A phenylalanine at the end of a short target helix sits between the two helices of our 69-residue minibinder. It belongs to the UPF0102 protein BVG79_00261, from Rhodobacterales.

Here is the target: MTNGLRNTLQGAAAEDAVLRHYQALGANLLHRRWRGAGAEIDLILQHADLTLFVEVKSAPTFDRAAFALSPAQAQRIIRAADSYMAGRLQPTRLDLALVDGQGHVRVIENAFFI

And here is the starting binder: MTEEERKRLEEFVKAFGTMLNEFEQKLREAEEGGGDDEEEIIRLFNELVSFLRIIFAIYKLAIERDDND

Co-folded model of the target and the binder:
Amino acid sequence: MTNGLRNTLQGAAAEDAVLRHYQALGANLLHRRWRGAGAEIDLILQHADLTLFVEVKSAPTFDRAAFALSPAQAQRIIRAADSYMAGRLQPTRLDLALVDGQGHVRVIENAFFI
Amino acid sequence: MTEEERKRLEEFVKAFGTMLNEFEQKLREAEEGGGDDEEEIIRLFNELVSFLRIIFAIYKLAIERDDND
């Protein structure tokens, strides 16, 4: 198995762990790897009236996962989330979800303001 | 904090400064009766807040790691 395929499988596992985290809190999946406005949003979920946008980062440690986010990526994600809402008035939140090497999930809620 | 982490944080701070300059310019234009930039001003404000939150969150994680060491 090549490193590219292994990294893809590890990324999918991290997204699954994050999805399960939110589903345990009562959120429902709307989209996975949604593309718009030149960016890709890893997870879009609905919890009651709240539309949740989640960027997933994984690394051996939480701090390394957080530092993997670049300013350019952050800007594109914010714009993509805004585009997805297209003027709808529903409450939104944009979270940064971190996954460590053991699969533990830590969420920085509202890491992006939209 | 590693050198890579410091570089990434500096990138966010530089991007924030650039957006702040653009925001200030748009505010001055609106005050001078420059017209119809309200939507762009709101967008710039939201991006500024987002970058500030990210800077604080990342910095807090770096401090938390160092304090546990």

That phenylalanine is the target's Phe67, and the site extends past Pro71 to Arg79 and across to Phe112 and Phe113. Every structure and binding effect here is a prediction model's best guess, and none has been measured. All swaps are in the binder, and we compare each mutant with the best design so far, the template.

We begin in the second helix with V49M, I54L and I58D, whose original residues touch the target's Phe113, Phe112 and Phe67, respectively. Predicted affinity decreases sharply, and the model cannot place the binder reliably. Burying a charge beside Phe67 is a likely cause, though the swaps cannot be separated.

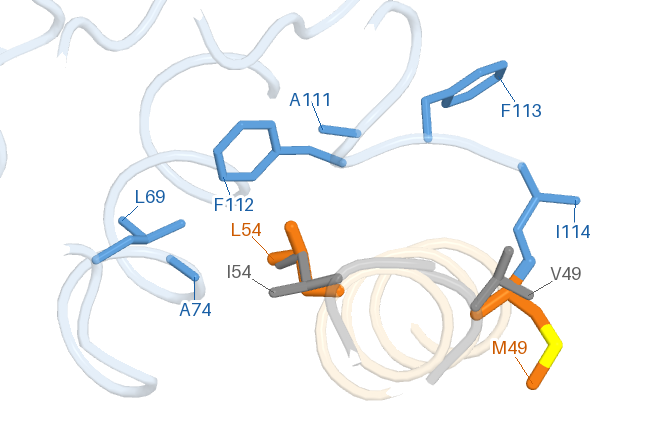
Binder swaps I54L and V49M near target Phe112 and Phe113, with old side chains gray, new ones orange and target residues blue. In every panel, a dashed line is a polar contact in that particular model; some don't hold up in repeat predictions, and the text doesn't count them.

Now take I58L alone, reshaping the isoleucine that rests on the target's Phe67. Predicted binding is much stronger, and this becomes the template. Leu58 reaches the target's Ala66 as well as Phe67, so moving the branch away from the backbone probably improves the fit. Leucine also suits a helix well.

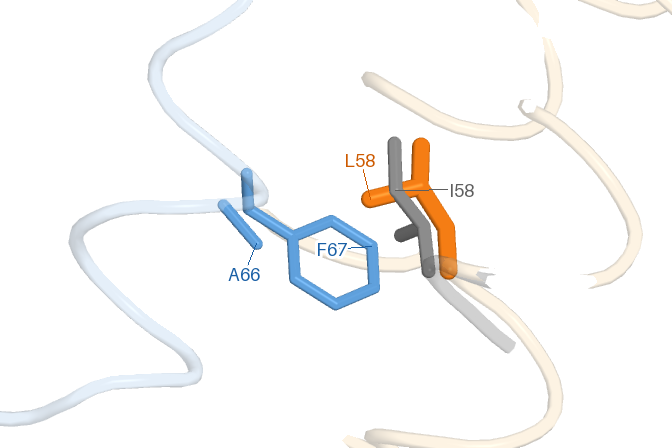
I58L beside target Ala66 and Phe67.

E64S replaces a second-helix glutamate that forms a salt bridge with the target's Arg106. Predicted affinity is essentially unchanged, so the template stays. Ser64 has no lasting partner, suggesting that the bridge is worth little, as is common where water competes for the charges.

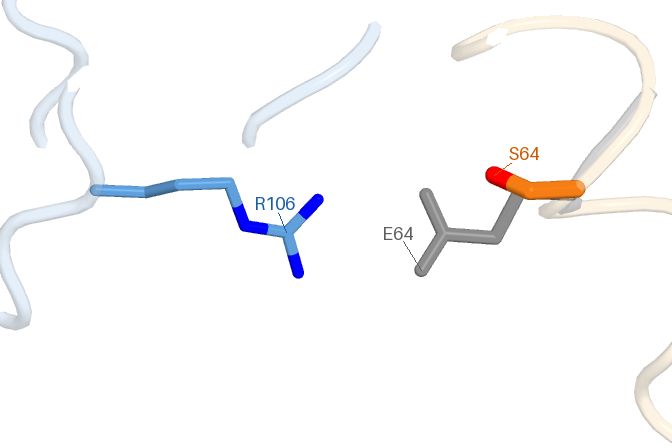
E64S beside target Arg106.

Next come R8V, R43L and V49K. In the first helix, Arg8 hydrogen-bonds to the target's backbone from Phe67 to Leu69, while the binder's Arg43 and Val49 have no steady partners in this template. Predicted affinity increases, and we carry all three forward. Val8 rests on the target's Phe67, Leu43 on its Arg79 and Asp82, and Lys49 on its Phe113. Added packing, or less positive charge near Arg79, may outweigh the lost hydrogen bonds.

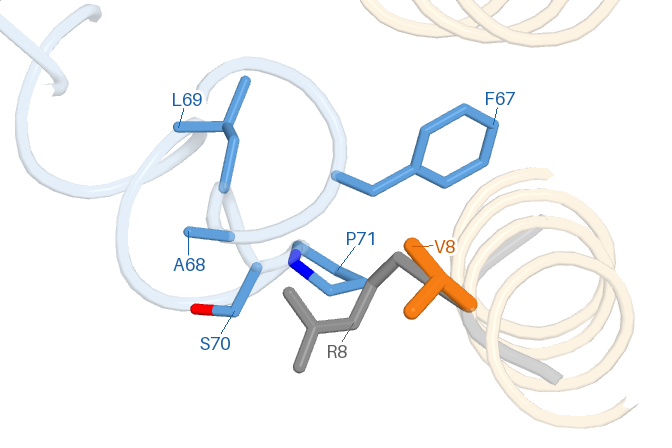
R8V along target Phe67 to Pro71.

N46A, S50V and F51A alter the middle of the second helix. Asn46 touches the target's Phe113 and Ile114; Ser50 touches its Phe112 and hydrogen-bonds to the Phe113 backbone; Phe51 covers its Pro71, Ala74 and Gln75. Predicted binding is far weaker, with no dependable bound arrangement. Losing a ring and a hydrogen-bonding hydroxyl together plausibly undermines the interface's center.

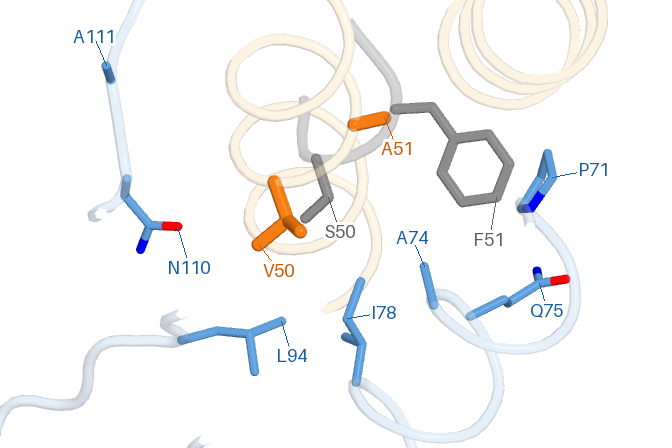
S50V and F51A near target Pro71, Ala74, Gln75 and Ile78.

What about N21K, E47F and S50T? The binder's Asn21 has no regular target contact, Ser50 holds that backbone bond, and Glu47 hydrogen-bonds to the target's Gln75, touches Ile78 and pairs with Arg79. We get a large decrease in predicted affinity. No trustworthy complex emerges, so we can only guess that threonine, despite its hydroxyl, crowds the serine's place.

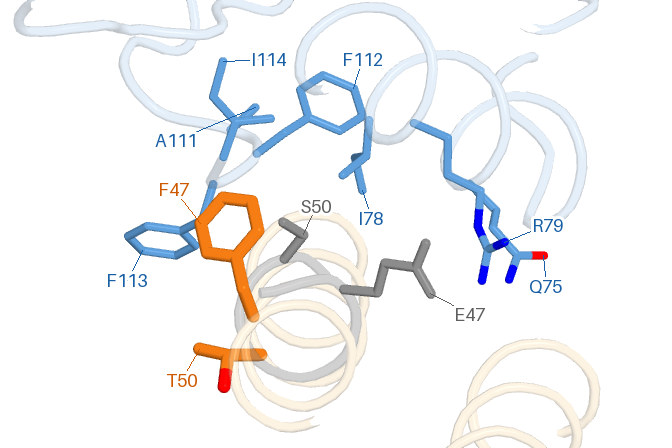
E47F and S50T laid onto the template's pose, near target Gln75, Arg79 and Phe113.

E10L, E47F and S50V change the same two polar contacts, plus the first helix's unengaged Glu10. Again, predicted binding is much weaker. Phe47 lies along the target's Gln75, Ile78 and Arg79, and Val50 meets its Ile78 and Phe112. That packing apparently cannot repay the polar bonds lost at one or both positions.

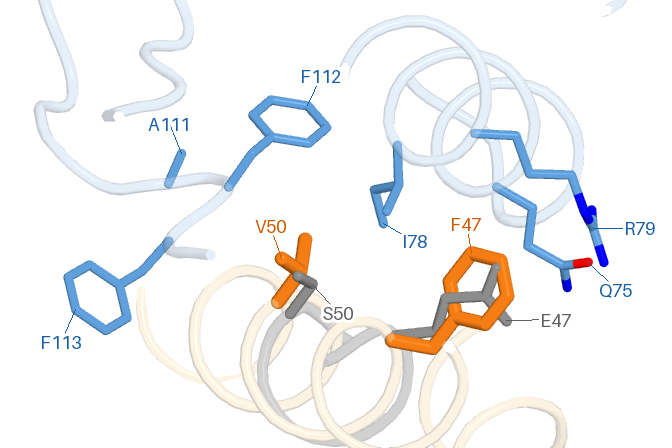
E47F and S50V beside target Gln75, Ile78, Arg79 and Phe112.

With E47Q, S50F and A62I, we revisit that pair and enlarge Ala62, which touches the target's Phe67. Predicted affinity decreases steeply. Gln47 retains only the target's Ile78, Ile62 stays on Phe67, and Phe50 reaches its Ala74, Ile78 and Leu94. The backbone bond is gone and the binder's Ile54 leaves the target's Phe112, suggesting that the added bulk shifts the helix.

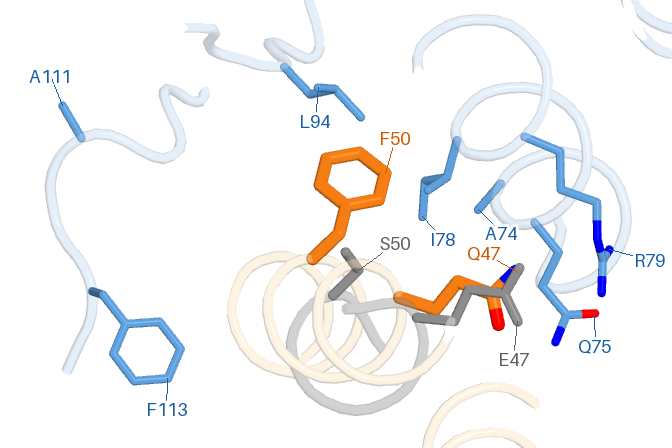
S50F and E47Q among target Ala74, Ile78, Arg79 and Leu94.

L61I changes a second-helix leucine that only grazes the target's Asp63, Ala66, Arg106 and Ile108. Predicted binding holds about level, and the template stands. Ile61 settles against the target's Asp63 and Phe67, but losses elsewhere, including the bridge to its Arg106, may cancel the gain.

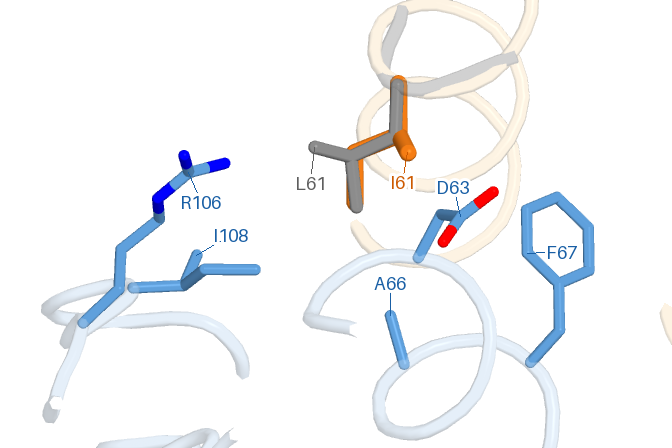
L61I near target Asp63, Phe67 and Arg106.

Consider E40K, F51W and R65I, all in the second helix. Glu40 and Arg65 form salt bridges with the target's Arg79 and Asp63, while Phe51 covers its Pro71 patch. This mutant's predicted binding is far weaker, and its placement is uncertain. Charge repulsion, lost bridges or an oversized ring could each contribute.

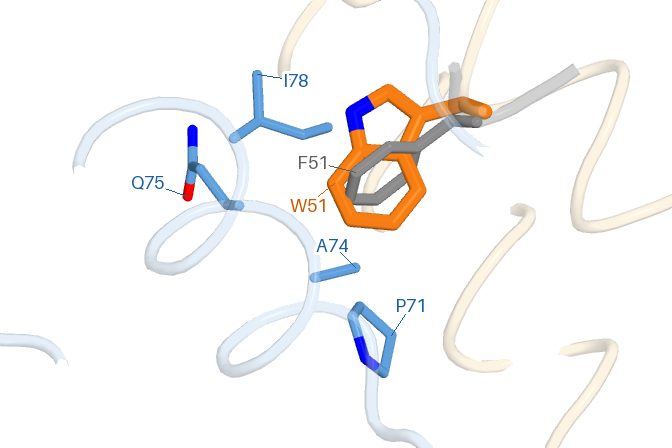
F51W beside target Pro71, Ala74, Gln75 and Ile78.

In L9Y, L44D and N46L, the outgoing Leu9 touches the target's Phe67, Leu44 brushes its Arg79, and Asn46 meets its Phe113 and Ile114. Predicted affinity decreases greatly. Asp44 gains a bridge to Arg79 and Leu46 keeps both partners, but Tyr9 loses Phe67. That loss may matter, or aspartate may destabilize the binder's helix.

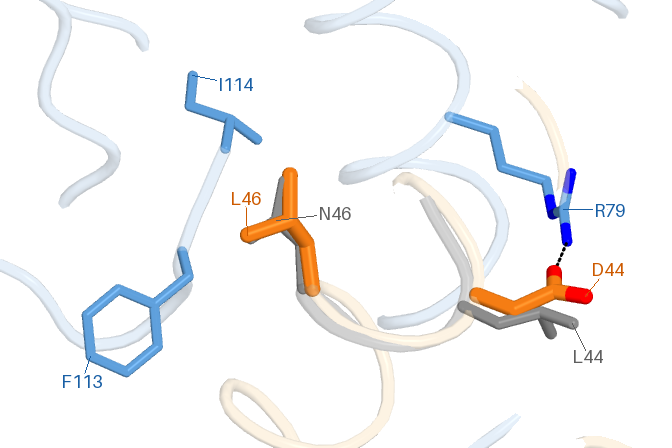
N46L and L44D near target Arg79, Phe113 and Ile114.

M19Y, E40Y and E47Y put tyrosines where Met19 touches the target's Gln75 and both glutamates pair with its Arg79. The result is much weaker predicted binding, without a convincing complex. Perhaps three large rings cannot fit around the same stretch of target helix.

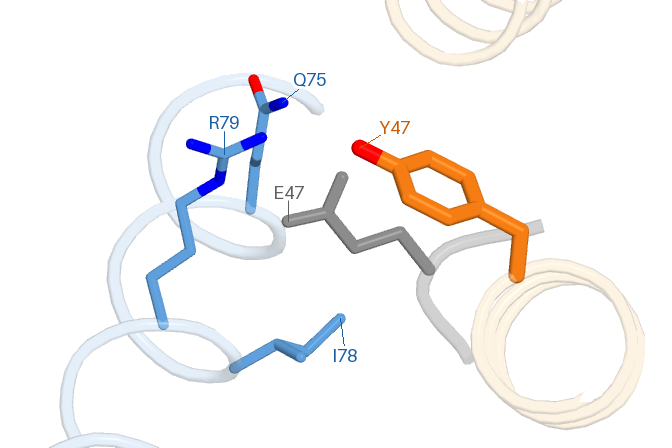
E47Y laid onto the template's pose, beside target Gln75, Ile78 and Arg79.

Now we try E5P, L61Y and E64D. Glu5 touches the target's Phe67, Leu61 makes only glancing contacts, and Glu64 pairs with the target's Arg106. Predicted affinity decreases. Yet Tyr61 packs broadly and hydrogen-bonds to the target's Asp63, while Pro5 keeps Phe67 and Asp64 loses the bridge. Proline and aspartate generally suit helices poorly, which may outweigh the new contacts.

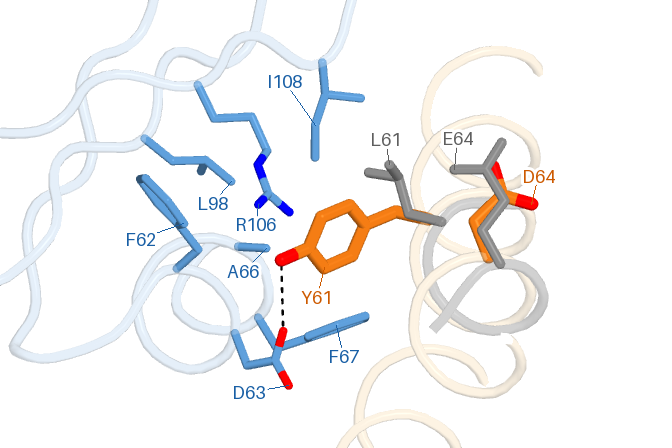
L61Y and E64D near target Asp63, Phe67 and Arg106, with the old binder laid onto the new pose.

N46D, A57V and R65W replace the asparagine against the target's tail, an alanine on its Ile108 and the arginine paired with its Asp63. There is little change in predicted affinity, so we keep the template. Asp46 disengages, Val57 stays on Ile108, and Trp65 spreads over the target's Phe62, Asp63 and Arg106. Gains and losses presumably balance.

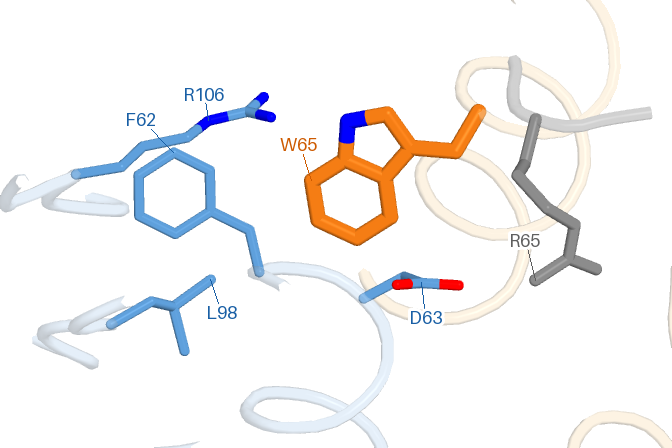
R65W among target Phe62, Asp63, Leu98 and Arg106.

Take F12W, E47F and I63K. In the first helix, Phe12 rests on the target's Leu69, Ser70 and Pro71; Glu47 bonds to its Gln75 and Arg79; the binder's Ile63 has no steady partner. Predicted binding is stronger, and all three enter the template. Trp12 keeps the old packing, reaches the target's Ala74 and hydrogen-bonds to its Leu69 backbone, something a phenylalanine ring cannot do. Phe47 again lies along the target's Gln75, Ile78 and Arg79. We cannot divide the credit, but E47F is evidently tolerable, which casts suspicion on the Ser50 swaps that accompanied it earlier.

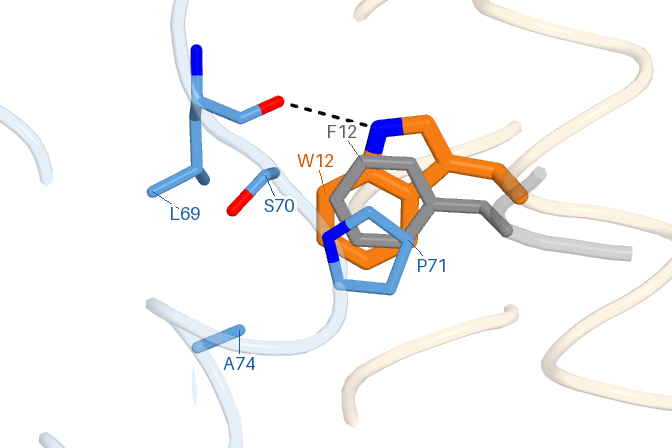
F12W beside target Leu69, Ser70, Pro71 and Ala74.

L9I, E24A and S50I change the leucine on the target's Phe67, an unengaged first-helix glutamate and the serine bonded to the target's Phe113. A large decrease in predicted affinity follows. Ile9 keeps Phe67, and Ile50 gains packing and a backbone hydrogen bond to the target's Asn110. However, the serine's bond disappears, as does the one from the binder's Arg53 to the Asn110 backbone. Bulk here probably disturbs the target's tail.

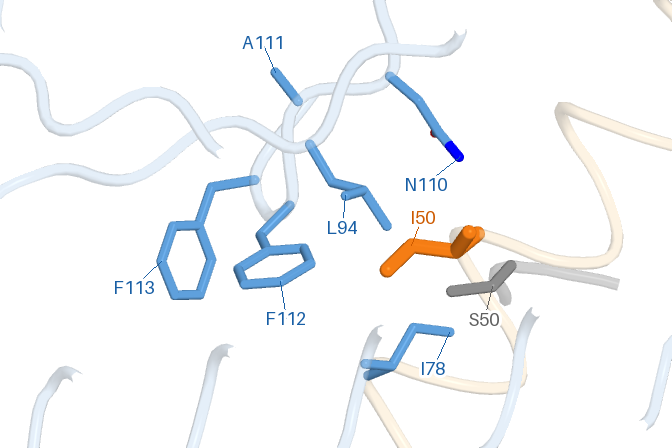
S50I among target Ile78, Leu94, Asn110, Phe112 and Phe113.

E11Y, K49N and L58V replace residues touching the target's Pro71, its Phe113, and its Ala66 and Phe67, respectively. Predicted binding is much weaker. All three new residues keep those partners, so the contacts explain little, although the binder's Arg53 loses a bond to the target's Glu109 backbone. Valine may simply fill leucine's space poorly.

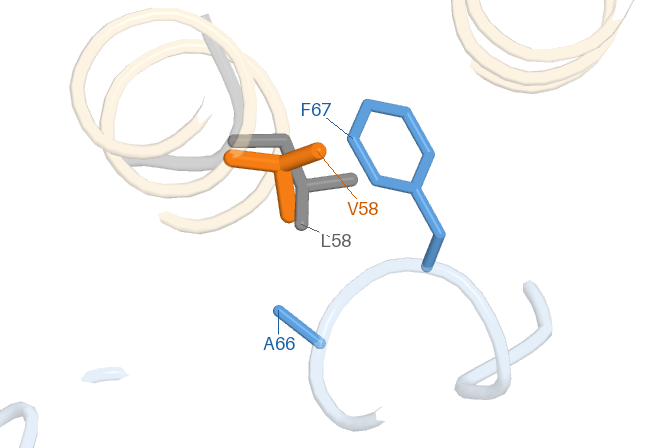
L58V beside target Ala66 and Phe67.

Our best design therefore carries R8V, F12W, R43L, E47F, V49K, I58L and I63K, and its predicted binding is far stronger than the starting binder's.

Its sequence is: MTEEERKVLEEWVKAFGTMLNEFEQKLREAEEGGGDDEEEIILLFNFLKSFLRIIFALYKLAKERDDND

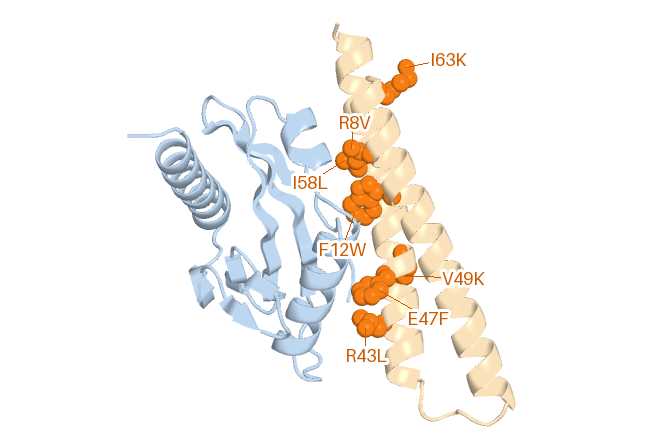
The whole final complex, with the target pale blue, the binder pale orange and side chains that differ from the start as orange spheres.

So what does this target want? Around its Phe67, the predictions favor nonpolar side chains, most clearly leucine at binder position 58, with Val8 and Leu9 nearby. From its Leu69 to Arg79, they favor a binder surface of Trp12, Phe51, Phe47 and Leu43, although that evidence comes from combined swaps. Against its tail, they favor the binder's small, hydrogen-bonding Ser50, supported by Asn46, Lys49 and Arg53.

Binder positions 61, 64 and 65 appear more forgiving. The predictions argue against charge or branching close to the backbone at position 58, against enlarging Ser50 and, less certainly, against resizing Phe51. New contacts alone do not ensure higher predicted affinity, especially when they displace a hydrogen bond at the center of the interface.